# Substitutions in a minibinder against a halobacterial sugar metabolism cluster protein

The target was a sugar metabolism cluster protein from Halobacteria.

Target sequence: MAVTKTLPKGWQLRHKQQYRDSFIERDYTRIAYSDGDRTIYINDIQKPNSFEGWRFLVRVQGTDNRQLGITEDLSEAETIAREYMRE

Starting binder sequence: MKKKMEKLLKKLKELADELKKNGLEHESTVMEAYILYFKQHKNDPKALIGALKDLIVYLEHMVKKTKNKKMKELAEEIIEIAEELIKMLQ

Predicted complex (target, then binder):
Amino acid sequence: MAVTKTLPKGWQLRHKQQYRDSFIERDYTRIAYSDGDRTIYINDIQKPNSFEGWRFLVRVQGTDNRQLGITEDLSEAETIAREYMRE
Amino acid sequence: MKKKMEKLLKKLKELADELKKNGLEHESTVMEAYILYFKQHKNDPKALIGALKDLIVYLEHMVKKTKNKKMKELAEEIIEIAEELIKMLQ
Repeated sequence: MAVTKTLPKGWQLRHKQQYRDSFIERDYTRIAYSDGDRTIYINDIQKPNSFEGWRFLVRVQGTDNRQLGITEDLSEAETIAREYMRE
Repeated sequence: MKKKMEKLLKKLKELADELKKNGLEHESTVMEAYILYFKQHKNDPKALIGALKDLIVYLEHMVKKTKNKKMKELAEEIIEIAEELIKMLQ
């Protein structure tokens, strides 16, 4: 469902890649958006047991460095990222 | 309980920093996500218990696999604190 909408001006999808957690032997996905000066990461955090309440961590790095939120759904994470892009 | 939770969060941050020093940025991010979750749900015992149980399992994998003595010691300490918190919350 991601990326059916255009990104705010200046922002581009840089990558959507799978990586492997060093300890729990599960893959995770990281999505990165950037405006050249800042990068927003959405990390799909795979946990050893399924527990409701959170799965995605949204954070920004670059000229701004902070965590933007944690969510259950990718759509919520994308919303947080897009709201940040429009600030 | 507030003091015990504060100790947990402090030790999680120390572990996140150690992971980052060792090039394990994703794993550091996982620790930071637990920190944020615990802060967001500080008044929800059911959510805290579930997250603490998940954290313990994650850290047990870390203890088994890591060759870094400091990571192992921090992870073991955090597991102990988490187990105590679960008992207090039940």

All structures were predicted, and each effect on binding was computed from the modelled interface rather than measured.

## E27T+L36F+K65H

The mutant E27T+L36F+K65H came out behind the starting design, the initial baseline, in the prediction. Binder E27 had hydrogen-bonded to target S22, including its backbone, and lain against F23. Binder K65 had also touched F23, while L36 had covered target G69 and I70. Threonine may be too short to reach S22, but the mutant could not be placed reliably, so its contacts were unknown.

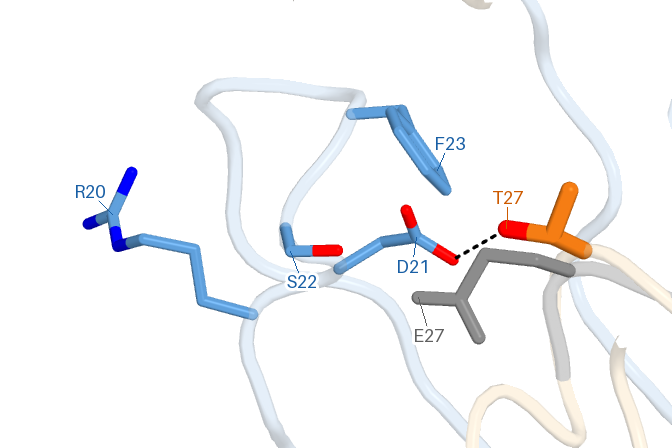
E27T near target D21, S22 and F23, with the old side chain gray, the new one orange and target residues blue. In every panel, a dashed line is a polar contact in that particular model; only those that persist from model to model count as bonds in the text.

## L24F+G50Y

L24F+G50Y finished about level with the baseline and was not kept. Binder L24, in a loop, had rested on target F23, and phenylalanine extended that contact to S22. In helix 3, G50 had only grazed target F51, whereas tyrosine lay against target S50. Binder M71 also reached F23, yet the added contacts brought no net predicted gain.

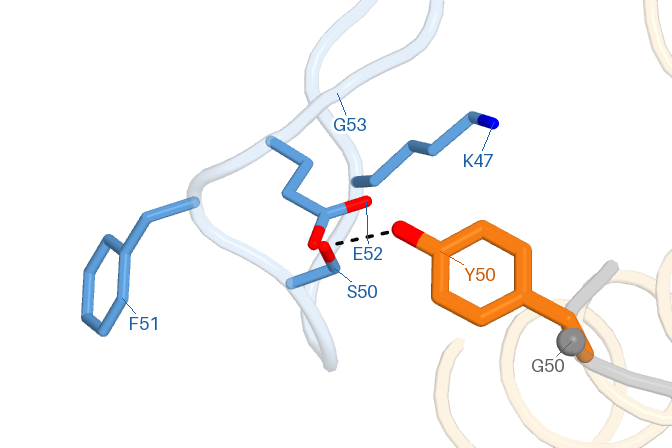
G50Y beside target S50, F51 and E52.

## E27L+K65H

The prediction put E27L+K65H behind the baseline. Both binder positions had bordered target F23, and no trustworthy arrangement emerged for their replacements. A leucine side chain cannot make the hydrogen bonds that glutamate made to target S22, a plausible cost, although K65H may have contributed.

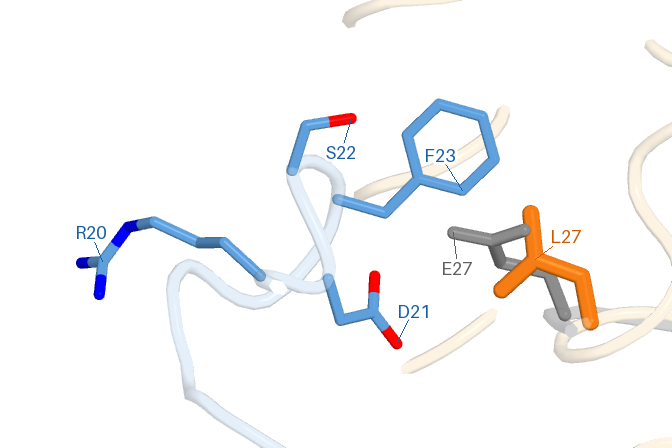
E27L with target R20, D21, S22 and F23.

## E27D+V57A

E27D+V57A fell behind the baseline, with its placement on the target uncertain. Aspartate retained the charge of binder E27 but is a methylene shorter, so reach toward target S22 may matter more than charge. Alanine also trimmed binder V57, which had packed against target P48, and the two effects could not be separated.

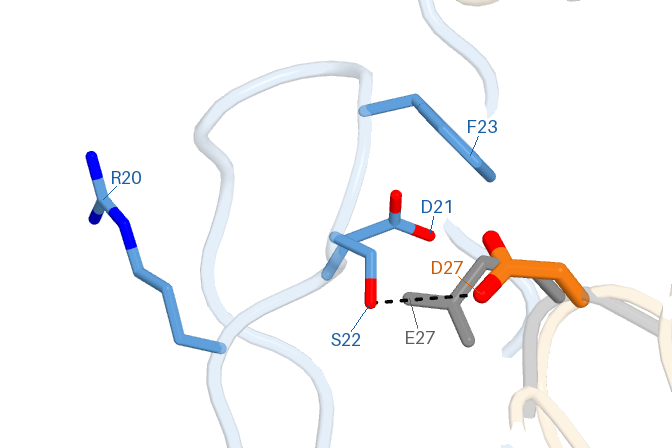
E27D alongside target D21, S22 and F23.

## H26K+Y58W

With H26K+Y58W, the design came out far behind in the prediction. Binder H26 and Y58 had both hydrogen-bonded to target D21, with the histidine against target Y28 and the tyrosine against F23, I24 and P48. The mutant had no dependable binding mode. Lysine could in principle pair with an aspartate, but the site may need the original rings to hold their polar groups in place.

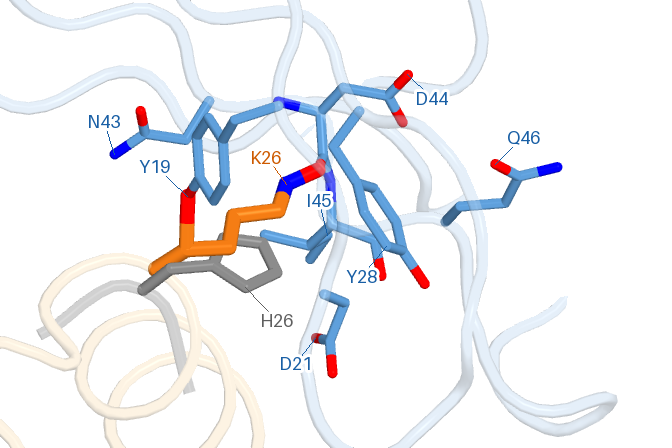
H26K among target D21, Y28, N43 and I45.

## G50Y+M71Q

G50Y+M71Q came out ahead in the prediction and became the baseline. Binder Y50 packed against target F51, which glycine had only brushed, and Q71 in helix 4 lightly touched target F23, where methionine had made no steady contact. Along helix 2, binder E25 and E32 gained salt bridges to target R30 and R59 respectively, and Y34 reached target K47. G50Y had brought no gain alongside L24F, so its partner seemed to matter, but neither substitution was tested alone.

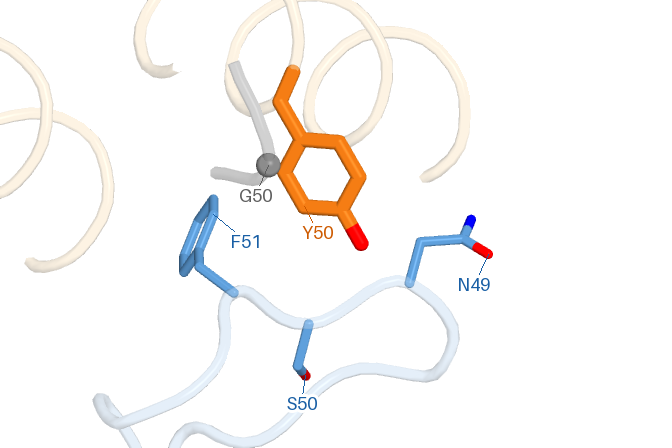
G50Y next to target N49, S50 and F51.

## Y37F+A47K+A51T

Y37F+A47K+A51T left the prediction essentially unchanged, and the baseline stood. Binder F37 lay against target F51 and W54 as tyrosine had, suggesting that the ring sufficed in this arrangement. Binder position 47 made no steady contact before or after, and T51 only skimmed target F51, against which alanine had packed. The recently gained salt bridges disappeared, as did the contact of binder Y34 with F51.

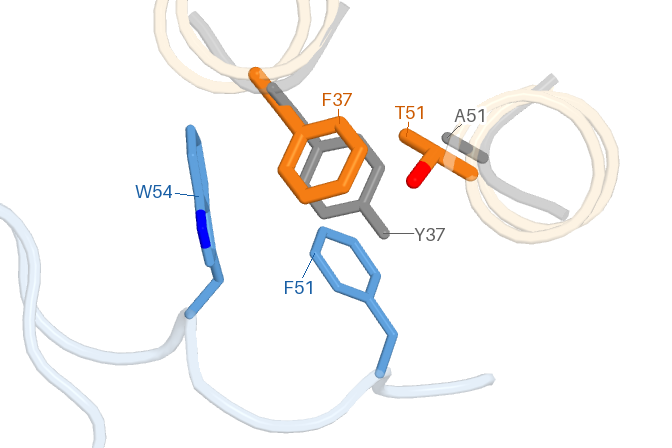
Y37F and A51T with target F51 and W54.

## E27K+Y37L

E27K+Y37L landed far behind the baseline and yielded no reliable complex. Binder E27 had sat close to the like-charged target D21, so lysine might have looked attractive. Any electrostatic relief was perhaps outweighed by disturbing the hydrogen bonds to target S22, or by taking the ring of binder Y37 away from target F51 and W54.

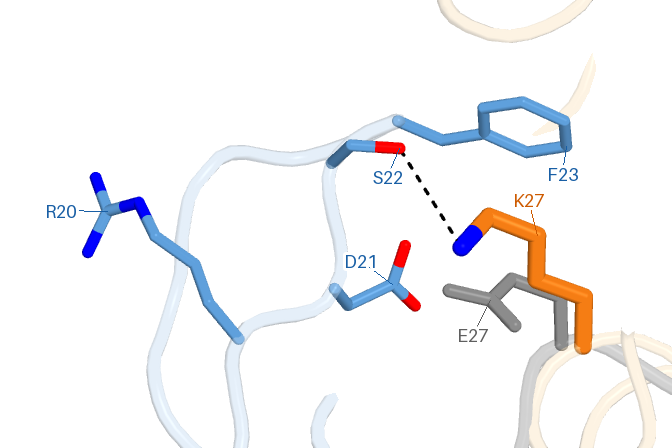
E27K near target R20, D21, S22 and F23.

## Y34R+D54E

In the prediction, Y34R+D54E trailed the baseline. Binder Y34 had touched target K47 and F51, and arginine retained only F51. Binder D54 had fitted against target N49 and F51, whereas the longer glutamate made just glancing contact with S50 and F51. The hydrogen bond from binder H26 to target D21 also went, along with the packing of binder T29 and A51, suggesting a loosening well beyond the substituted sites.

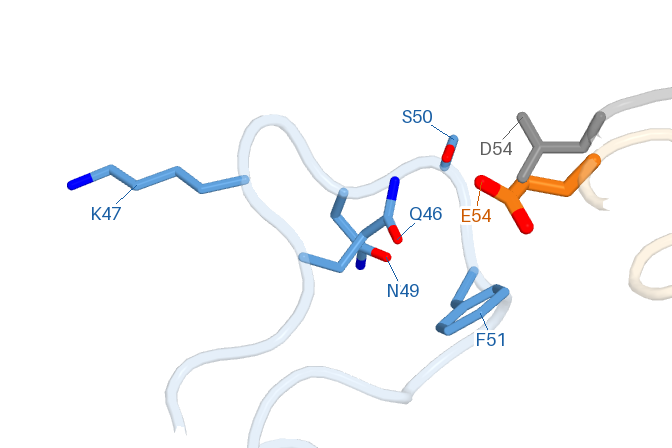
D54E beside target K47, N49, S50 and F51.

## E25S+E27D+Y58W

The mutant E25S+E27D+Y58W came out far behind. Its position on the target was unresolved, leaving only the old contacts to reason from. Serine removed the charge that had paired binder E25 with target R30, aspartate shortened the reach toward target S22, and tryptophan replaced the tyrosine bonded to target D21. E27D and Y58W had each appeared in an earlier setback, though never alone.

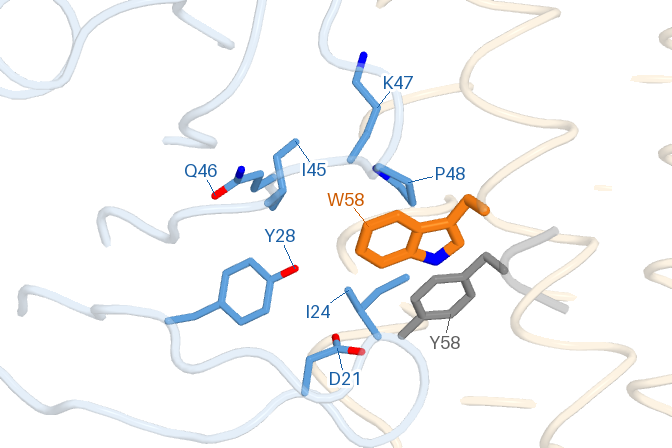
Y58W among target D21, I24, Y28 and P48.

## A47K+Y50G+A51T

A47K+Y50G+A51T came out far ahead in the prediction and became the baseline, keeping M71Q and restoring the original glycine. Binder K47 now lay against target E52, where alanine had made no steady contact. Position 51 switched from target F51 to W54, with threonine providing both packing and a hydrogen bond, while G50 only brushed F51 and E52.

Helix 2 settled differently too. Binder V30 met target I45, and A33 met W54 and L57, while binder E25 lost its salt bridge and Y34 left target K47 and F51. A47K and A51T had given no gain with Y50 and F37 present, so they may have needed the room left by glycine, the hydroxyl of Y37, or both.

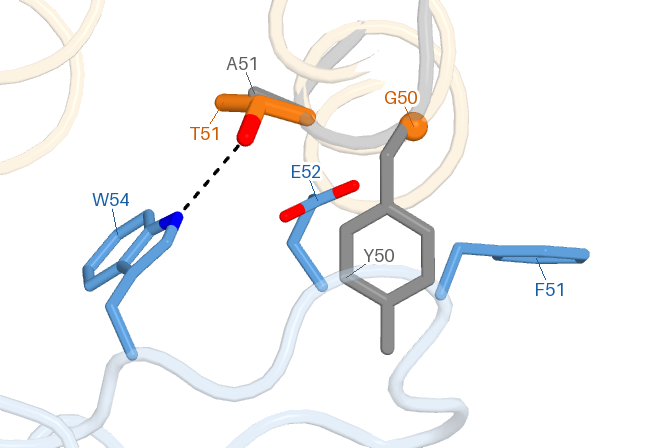
Y50G and A51T with target F51, E52 and W54, the old binder overlaid on the new pose.

## V30A+D54E

V30A+D54E dropped far behind the new baseline. Binder A30 still touched target I45, and E54 preserved the aspartate's salt bridge to target K47 and its hydrogen bonds to the backbone of F51 and E52. Farther along helix 3, binder K65 lost a salt bridge to target E25, and H61 gained contact with F23. These modest changes did not explain so large a setback.

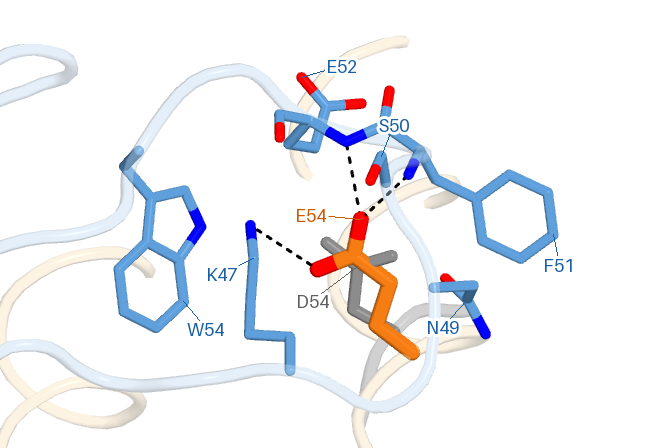
D54E near target K47, S50, F51 and E52.

## E14K+H26N+Y37K

The prediction placed E14K+H26N+Y37K far behind. Binder position 14 had no steady target contact in either form. Asparagine at 26 gave up the histidine's hold on target D21 and Y28 and touched Y19 instead. Lysine at 37 retained target I70 but lost the tyrosine's packing on W54 and hydrogen bond to E52. Binder V30 and A33 also came away from target I45, and A33 from L57, as though the two rings had helped seat helix 2.

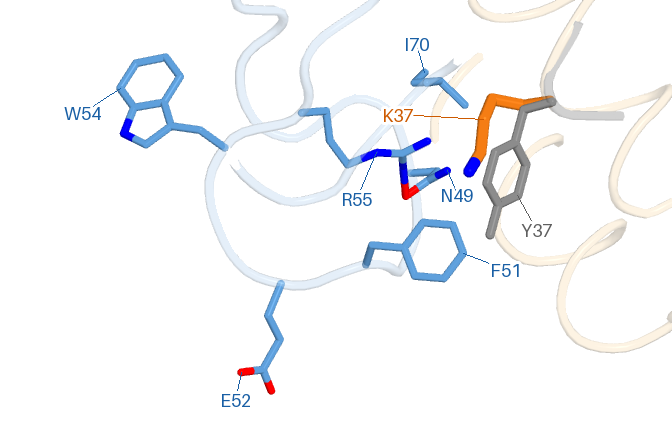
Y37K with target E52, W54 and I70.

## L36I+T51A

L36I+T51A also ended far behind the baseline. Isoleucine at binder position 36 touched target Q67 and I70, as leucine had. Alanine at 51 lost the hydrogen bond and packing with target W54 and returned to F51, while binder Y37 let go of target E52 and I70, and A33 of L57. This pointed to T51 as an organizer of the interface, although a β-branched isoleucine in helix 2 could have carried its own cost.

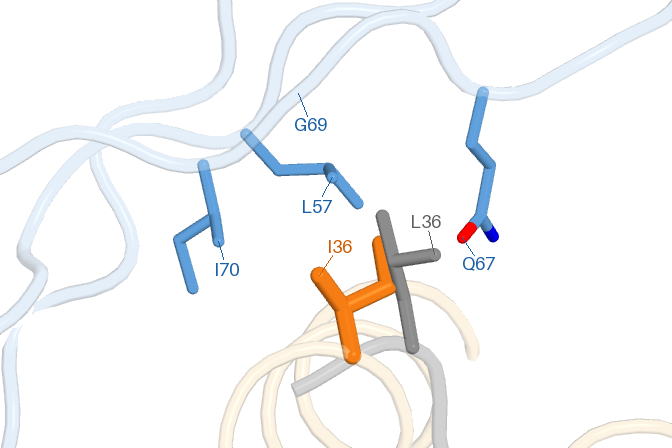
L36I beside target L57, Q67, G69 and I70.

## V30F+Y58S

With V30F+Y58S, the binder fell far behind in the prediction. Binder F30 reached beyond the valine's partner, target I45, to Y28, K47 and F51. Serine at 58 hydrogen-bonded to target K47 but gave up the tyrosine's contacts with D21, F23, I24 and P48. Binder A33 moved from target W54 and L57 to F51, and T29 stopped packing against R59. The bulkier residue at 30 may have displaced helix 2 while serine left a gap beneath helix 3.

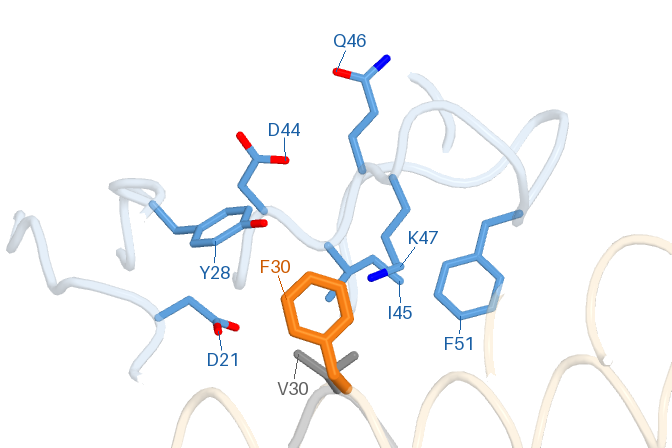
V30F among target Y28, I45, K47 and F51.

## H26N+E27A+T29I

H26N+E27A+T29I came out far behind, with no credible placement on the target. The original binder residues had hydrogen-bonded to target D21, S22 and R59 respectively. Alanine and isoleucine side chains cannot make such bonds, and asparagine had already failed to hold D21, so the mutant probably lost much of its polar anchoring.

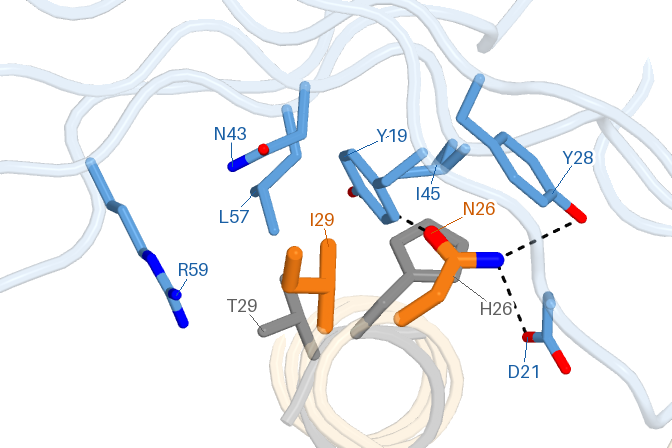
H26N and T29I with target D21, Y28, N43 and R59.

## What this target wants from a binder

The best design was A47K+A51T+M71Q, which came out far ahead of the start and had a confidently predicted interface.

Final binder sequence: MKKKMEKLLKKLKELADELKKNGLEHESTVMEAYILYFKQHKNDPKKLIGTLKDLIVYLEHMVKKTKNKKQKELAEEIIEIAEELIKMLQ

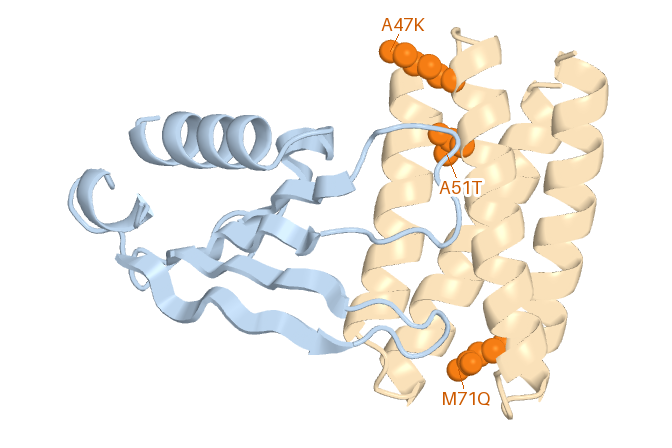
The whole final complex, with the target pale blue, the binder pale orange and the side chains that differ from the start as orange spheres.

Around target D21 to I24, the predictions favored polar groups of a particular shape and reach: binder H26 and Y58 bonding to D21, and E27 bonding to S22 despite the neighboring negative charge. Binder L19, L24, M62 and K65 supplied aliphatic packing around target F23. Every mutant that altered position 26, 27 or 58 fell behind, though each carried other substitutions.

Across the target's strands, the favored helix 2 offered a hydrogen-bonding T29 to target R59, compact V30 and A33 to the hydrophobic patch around I45, and L36 to I70. At the target loop from K47 to W54, the preferred binder had a tyrosine at 37 bonding to E52, a threonine at 51 bonding to W54, and an aspartate at 54 engaging target K47 and the loop backbone, accompanied by lysine at 47 and glycine at 50. Binder Q71 had no evident role in the final interface.

The predictions argued against combinations that replaced the ring at 37 with a nonaromatic side chain, lengthened D54, resized V30 or removed the hydroxyl of T51. They favored a close fit with well-placed hydrogen bonds over added bulk or simple charge matching.